# A minibinder for an Acinetobacter SnoaL-like protein

A histidine on a strand, with aromatic side chains and polar loops nearby, is the landmark of this site on a SnoaL-like domain-containing protein from Acinetobacter. The binder is a helical miniprotein of 94 residues.

Target sequence: MPTEIIGDSYLGKEILQQIQDWDQAVINKDIDQITDHCAEDVSMFDVSSQMNGIEEYKTEWYKFSPYFNENMMISRKDIKVYTSDDLAIVHCFSKVEHKALVGKIKMPWCRTTICMKKEDQNWRLIHQHISMPINLADGKAIVLKDEPKLKLLG

Starting binder: GAHEEAISILEGLAKAVGKFDPDLGRQLQETAEIVQNSEAGDEVASDEAIRRLKPVIRALRPRLGGSNSMVAEYIEQIILAIIRVIRLLLEAQQ

Modelled complex:
Amino acid sequence: MPTEIIGDSYLGKEILQQIQDWDQAVINKDIDQITDHCAEDVSMFDVSSQMNGIEEYKTEWYKFSPYFNENMMISRKDIKVYTSDDLAIVHCFSKVEHKALVGKIKMPWCRTTICMKKEDQNWRLIHQHISMPINLADGKAIVLKDEPKLKLLG
Amino acid sequence: GAHEEAISILEGLAKAVGKFDPDLGRQLQETAEIVQNSEAGDEVASDEAIRRLKPVIRALRPRLGGSNSMVAEYIEQIILAIIRVIRLLLEAQQ
Repeated sequence: MPTEIIGDSYLGKEILQQIQDWDQAVINKDIDQITDHCAEDVSMFDVSSQMNGIEEYKTEWYKFSPYFNENMMISRKDIKVYTSDDLAIVHCFSKVEHKALVGKIKMPWCRTTICMKKEDQNWRLIHQHISMPINLADGKAIVLKDEPKLKLLG
Repeated sequence: GAHEEAISILEGLAKAVGKFDPDLGRQLQETAEIVQNSEAGDEVASDEAIRRLKPVIRALRPRLGGSNSMVAEYIEQIILAIIRVIRLLLEAQQ
């Protein structure tokens, strides 16, 4: 499905490039590059944790960076970009996969919202929210596989 | 078939896991060799491989707690792949 840009298309393309650069820095385990793509006061609502400020993000990243390597990929689909002046909101589905297992294992999709602000000629991440839907009846995650949309249960 | 697919996934898992946990990577490689050295439908080899895979899952599960979502997604992928191998080995027994 093609990416949808709402607002200035030139700004939208800049935002998409910045997200790609951020994803690459994460995969490369390049902490300096990762922090350069984030605002100092960035906040993150992750699936099972939350972080406030770049220092908390760096601390968590150093604990877990050994798991990532060049064989990892980050996938995003159904990307929608909203831009206005120096602010942007992006939402998509995202997942992390190992290249050797792509097509062999169906990884669930997460729902992702990314907020960015242009600072000093660069778009920087100011907030990211990553979630999985839950079944309110039992509190369990609803797994979004090949078609990341919810079904009404009969 | 299911036997060959199980071997392929196991070899990939051994490499992926070995990058961050050499002991678990070695356990996965040894499990791959057990399956490789057997024929499809060999219940003794399949049961032994499954017996070896369950502790690997248990050793990986604590790494889900407190992780950022990208690490947690990666560890979950590995666990799901191990579960798929178990299902493929059971399928190959029939």

Structures and outcomes alike come from computer prediction, with nothing measured in a lab.

At the start, the target's histidine, His98, meets binder residues Ala16 on helix 1 and Tyr74 and Gln77 on helix 4. The target's Tyr67 touches the binder's Phe20, Arg63, Val71 and Ile75. Each round makes one change to the reference, meaning the best binder so far, and is judged against it. A change is carried forward only if it improves the prediction.

## Helix 1 and the margin of helix 4

Round 1. After Glu76→Val, how well does this binder bind?

Prediction: Probably about as well as before, so Glu76 stays. Neither glutamate nor valine keeps a consistent contact with the target from this spot on helix 4, which may be why removing the charge matters little.

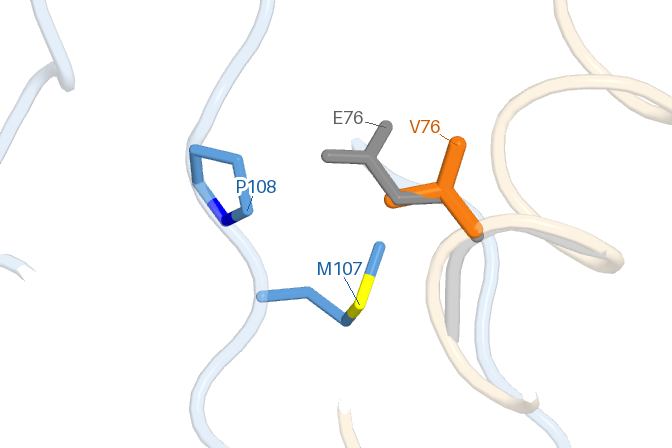
Glu76→Val near the target's Met107 and Pro108, with the old side chain in gray, the new one in orange and target residues in blue. Each close-up shows one of several predicted models, with close polar atoms joined by dashes; the text counts only contacts that most of the models share.

Round 2. How is binding affected by Ala16→Leu?

Prediction: Negatively, and the change is dropped. Alanine's methyl group rests against the target's His98, whereas the leucine variant cannot be placed on the target with confidence. Leucine may need more room than this part of helix 1 offers.

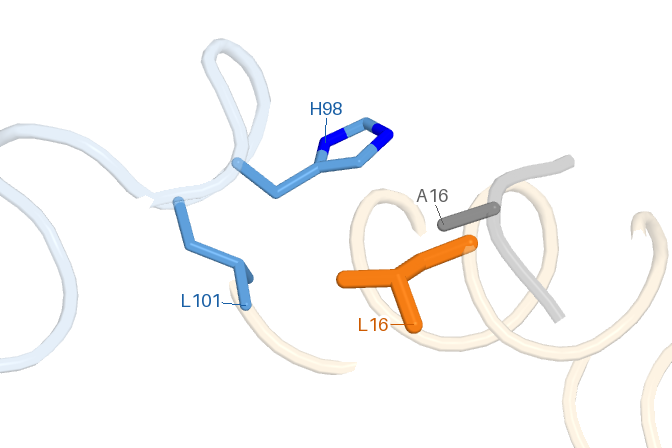
Ala16→Leu beside the target's His98 and Leu101.

Round 3. Does Ala14→Val strengthen, weaken or preserve binding?

Prediction: Strengthens it, by this estimate, and Val14 enters the reference. Neither residue has a lasting contact with the target, although elsewhere on helix 1 the binder's Ile9 now meets the target's Lys104. Valine might adjust how the helix sits, but the contacts offer no direct explanation.

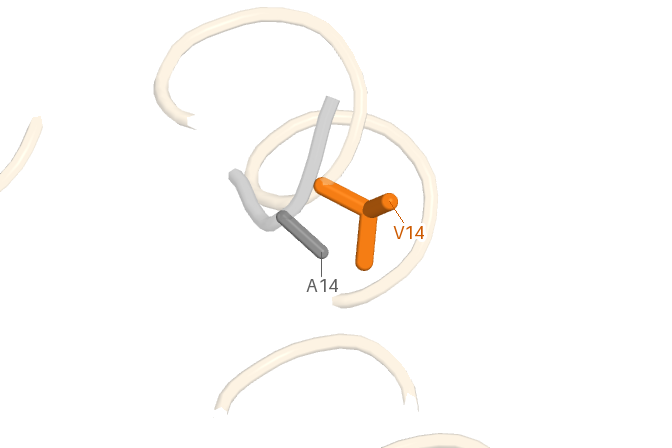
Ala14→Val, with no target residue near enough to be drawn.

Round 4. With Lys15→Leu in place, how well does the design bind?

Prediction: Probably about as well as the reference, which keeps Lys15. Lysine lies against the target's Ala100, while leucine only grazes the target's His98. The binder's Met70 also picks up the target's Ile74. A positive charge seems dispensable at this helix 1 position.

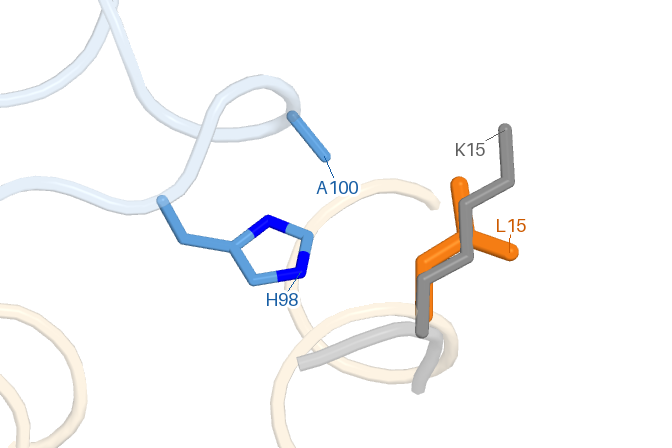
Lys15→Leu with the target's His98 and Ala100.

Round 5. What effect does Ala16→Tyr have on binding?

Prediction: A strongly negative one, so alanine remains. Its compact contact with the target's His98 gives way to a complex with no dependable arrangement. An aromatic ring might seem a natural partner for histidine, but it can only stack where it fits, and space here appears limited.

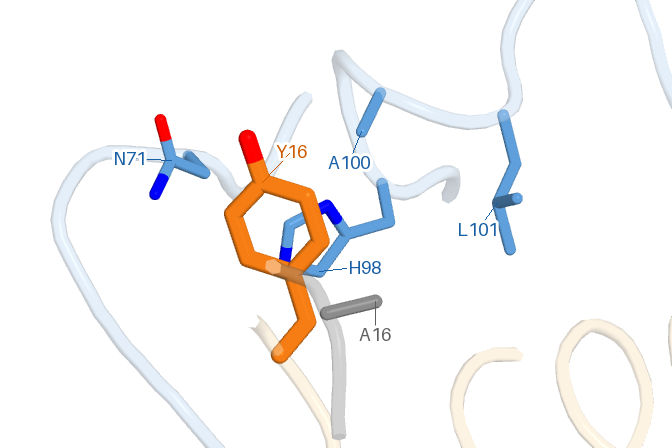
Ala16→Tyr among the target's Asn71, His98, Ala100 and Leu101.

## Around the target's His98

Round 6. Is binding likely to be strengthened, weakened or preserved by Tyr74→Arg?

Prediction: Greatly weakened, and Tyr74 is retained. The tyrosine reaches from helix 4 to the target's Tyr67 and His98. With arginine, the binder's placement becomes too uncertain to assign contacts. A flexible, charged chain is probably a poor substitute for a broad ring among these aromatic neighbours.

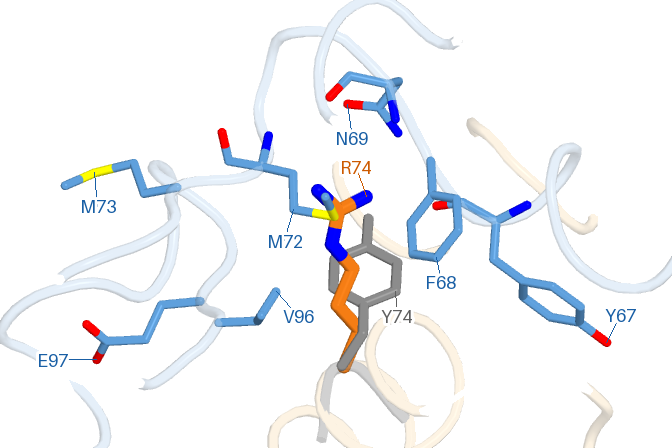
Tyr74→Arg, laid onto the earlier design's pose, with target residues including Tyr67, Phe68, Met72 and Val96.

Round 7. After Ala16→Ser, how well does this binder bind?

Prediction: Probably much as before, so the reference stands. Serine touches the target's His98 as alanine does. The binder's Gln77 gains a hydrogen bond to the backbone of target Ile105, while binder Ile9 and Tyr74 lose target Lys104 and Tyr67, respectively. Serine's small size probably lets it fit despite its polar hydroxyl.

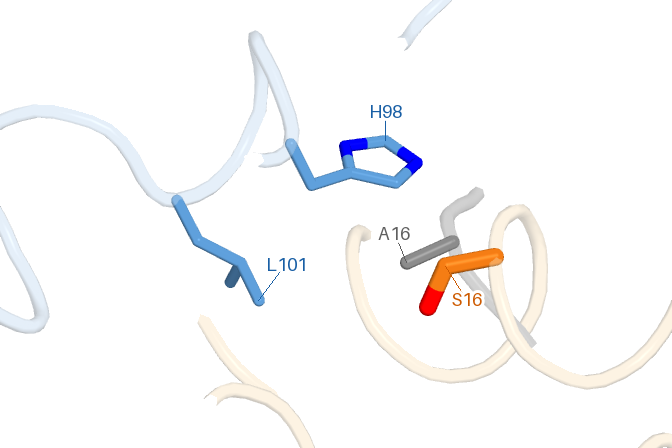
Ala16→Ser next to the target's His98 and Leu101.

Round 8. How is binding affected by Gln77→Phe?

Prediction: Negatively, and Gln77 stays on helix 4. Glutamine contacts the target's Glu97, Leu101, Ile105 and Met107 and hydrogen-bonds to the backbone of its His98. Phenylalanine keeps the hydrophobic partners but loses Glu97 and the hydrogen bond, and the binder's Glu73 loses its bond to the backbone of target Val96. A slender amide may suit this mix of exposed backbone and greasy side chains better than a ring does.

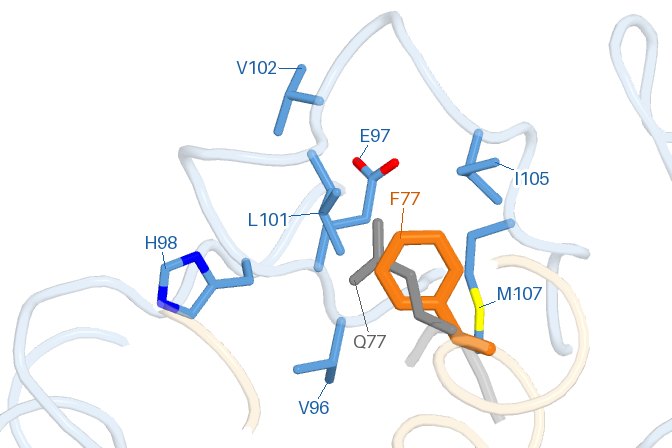
Gln77→Phe with target residues including Glu97, His98, Leu101, Ile105 and Met107.

Round 9. Does Lys19→Asp strengthen, weaken or preserve binding?

Prediction: Strengthens it greatly, by this estimate, and Asp19 joins Val14 in the reference. Lysine forms a salt bridge from helix 1 to the target's Glu70. Aspartate instead hydrogen-bonds to the target's Asn69, Asn71 and His98. A short carboxylate accepting bonds from these clustered donors plausibly holds the helix more firmly than a long, mobile lysine.

Elsewhere, binder Leu13 and Ala16 gain contact with target Leu101, and binder Arg63 bonds to target Tyr67, while binder Ser8 and Ile9 give up interactions with target Lys104.

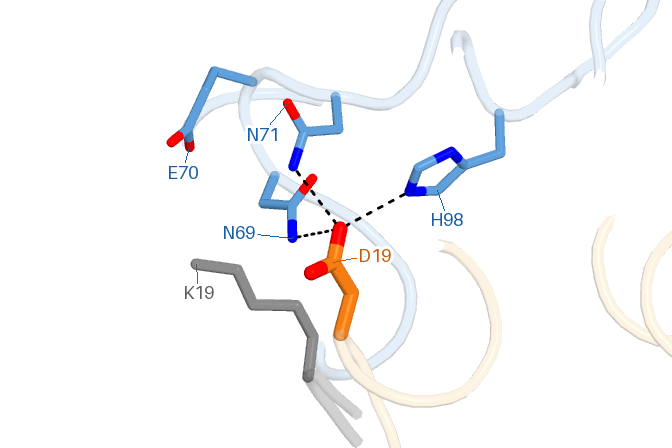
Lys19→Asp facing the target's Asn69, Glu70, Asn71 and His98.

## The patches at the target's Tyr67 and Leu101

Round 10. Following Arg63→Lys, how well does the design bind?

Prediction: Probably about equally well, and arginine is kept. Its hydrogen bond from helix 3 to the target's Tyr67 dwindles to a glancing contact with lysine, which suggests that this bond contributes little.

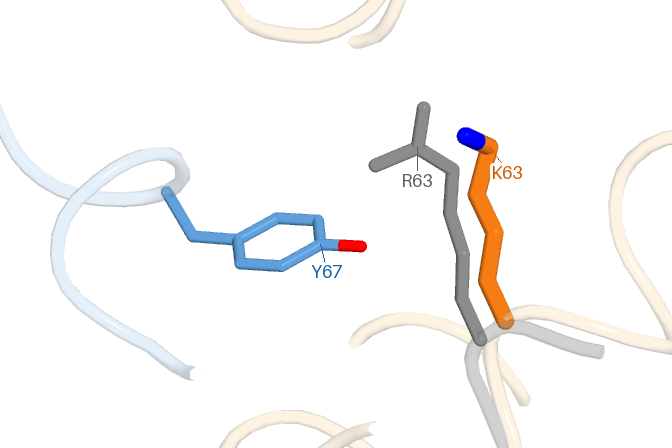
Arg63→Lys beside the target's Tyr67.

Round 11. What does Ala16→Gln do to binding?

Prediction: It harms it severely, and the change is set aside. Glutamine still touches alanine's partners, the target's His98 and Leu101, but the binder shifts position. Binder Leu13 leaves target Leu101, and binder Met70 trades target Val96 for Glu60 and Phe64. The longer side chain seems to fit only by displacing other parts of the interface.

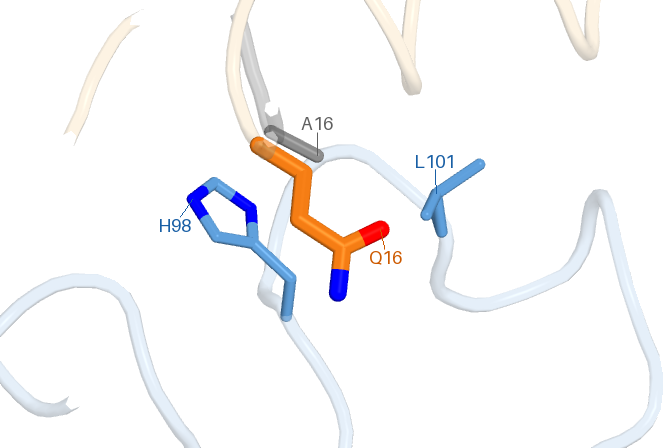
Ala16→Gln with the target's His98 and Leu101.

Round 12. Would Gly66→Ile be expected to strengthen, weaken or preserve binding?

Prediction: Strengthen it, so the reference now carries Ile66 as well. Glycine, in the loop before helix 4, has no stable contact with the target. Isoleucine settles against the target's Phe64 and Tyr67, probably covering aromatic surface that glycine cannot reach. Binder Ser69 adds target Met132 and binder Met70 adds target Ser94 and Cys110, although binder Val71 loses target Phe64.

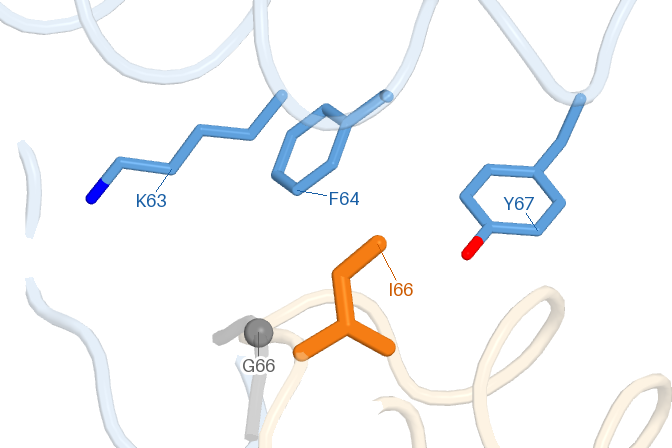
Gly66→Ile alongside the target's Lys63, Phe64 and Tyr67.

Round 13. After Ala16→Val, how well does this binder bind?

Prediction: Probably far less well than before, so Ala16 stays. Valine maintains the contacts with the target's His98 and Leu101, but binder Leu13 parts from target Leu101 and binder Met70 from target Ile130. Even this modest addition of bulk, branching close to the backbone, appears to be too much.

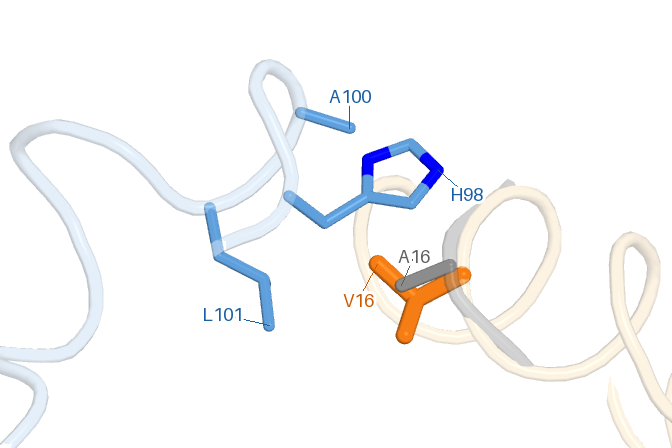
Ala16→Val near the target's His98, Ala100 and Leu101.

## Helix 4 and the flanking contacts

Round 14. How is binding affected by Tyr74→Leu?

Prediction: Negatively, and the reference keeps its tyrosine. That residue now spans the target's Tyr67, Met72, Val96, Glu97, His98 and Met107, of which leucine reaches only Met107. Together with the arginine result, this suggests that the ring's shape and reach matter, and that hydrophobicity alone is insufficient.

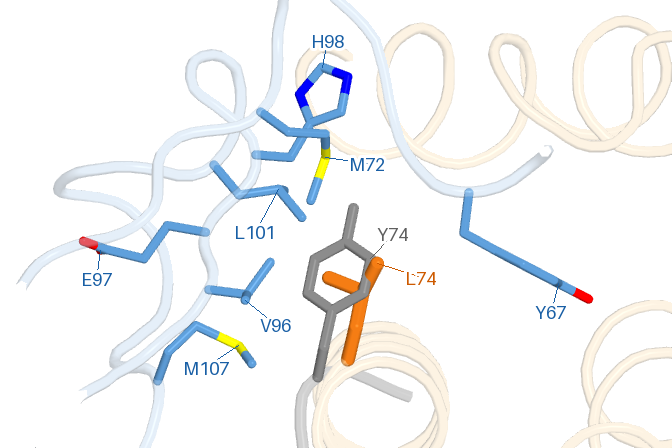
Tyr74→Leu with target residues including Tyr67, Met72, Val96, His98 and Met107.

Round 15. Does Ser67→Gly strengthen, weaken or preserve binding?

Prediction: Preserves it, by this estimate, leaving Ser67 in place. Glycine loses serine's hydrogen bond to the target's Glu60 but keeps the backbone bond to the target's Ser49. Binder Gly65 adds a backbone bond to target Ser48, while binder Tyr74 loses target Tyr67. This loop position may work mainly through its backbone.

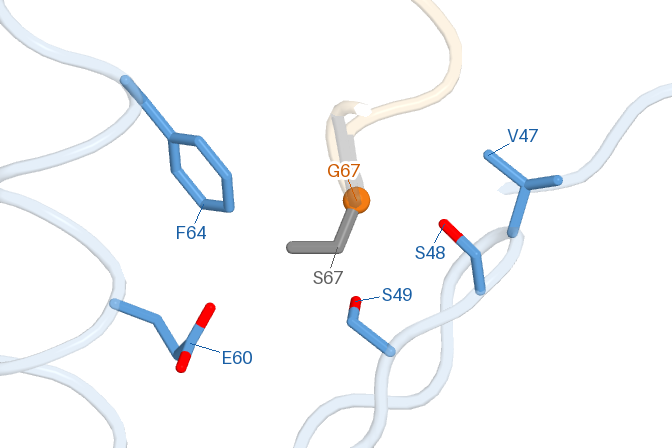
Ser67→Gly near the target's Val47, Ser48, Ser49, Glu60 and Phe64.

Round 16. With Ile9→Trp, how well does the design bind?

Prediction: Probably about as well as before, so tryptophan is not adopted. Isoleucine on helix 1 only brushes the target's Leu101 and Lys104, whereas tryptophan lies against the target's Lys104 and Ile105. However, the hydrogen bonds from binder Asp19 to target Asn69 and from binder Arg63 to target Tyr67 disappear. Gains and losses may cancel, or extra contact with this target loop may count for little.

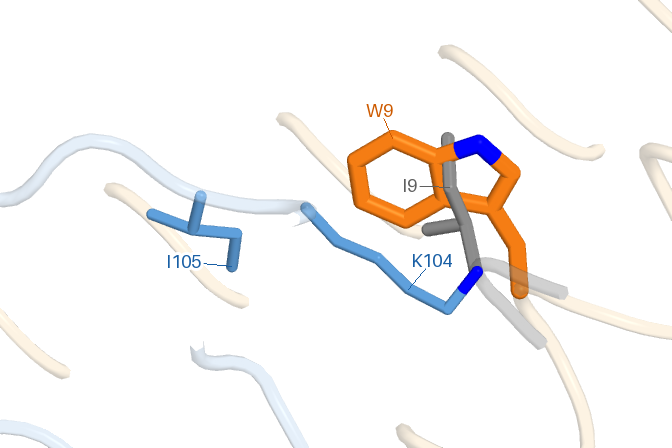
Ile9→Trp beside the target's Lys104 and Ile105.

Round 17. What effect does Gln77→Leu have on binding?

Prediction: A strongly negative one, and glutamine remains. In this reference Gln77 touches the target's Met107 and Pro108, and leucine keeps both while adding the target's Ile105. Binder Tyr74 loses target Tyr67, and binder Ser69 moves from target Met132 to Val47. Both hydrophobic replacements fare worse, hinting that the polar amide matters. Yet glutamine shows no hydrogen bond to the target here, so the contacts leave the size of the loss unexplained.

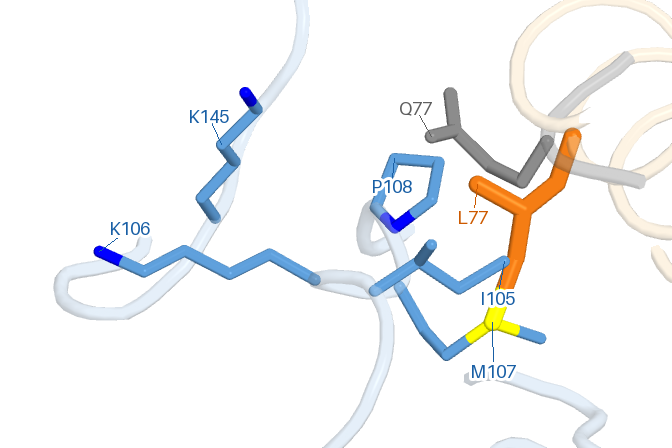
Gln77→Leu with target residues including Ile105, Met107 and Pro108.

## The whole interface

The best design overall is the one from round 12, combining Ala14→Val, Lys19→Asp and Gly66→Ile. It is predicted to bind far better than the start, and its interface is modelled with confidence.

Final binder: GAHEEAISILEGLVKAVGDFDPDLGRQLQETAEIVQNSEAGDEVASDEAIRRLKPVIRALRPRLGISNSMVAEYIEQIILAIIRVIRLLLEAQQ

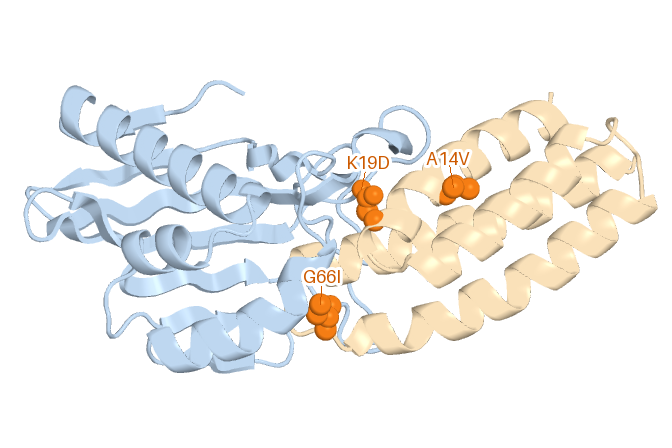
The final complex, with the target in pale blue, the binder in pale orange and side chains that differ from the start as orange spheres.

Around the target's His98, the predictions favor a short hydrogen-bond acceptor at binder position 19, a very small side chain at 16 and an aromatic ring at 74, supplied here by aspartate, alanine and tyrosine. They also favor a hydrophobic isoleucine at binder position 66, against the target's Phe64 and Tyr67, and glutamine at 77, beside the target's Met107 and Pro108. Valine is preferred to alanine at binder position 14, apparently through an indirect effect.

Binder positions 9, 15, 63, 67 and 76 each tolerate the one substitution tried, without clear gain. The predictions argue against anything bulkier than alanine or serine at 16, against exchanging the ring at 74 for arginine or leucine, and against leucine or phenylalanine at 77, however hydrophobic the neighbouring target surface looks.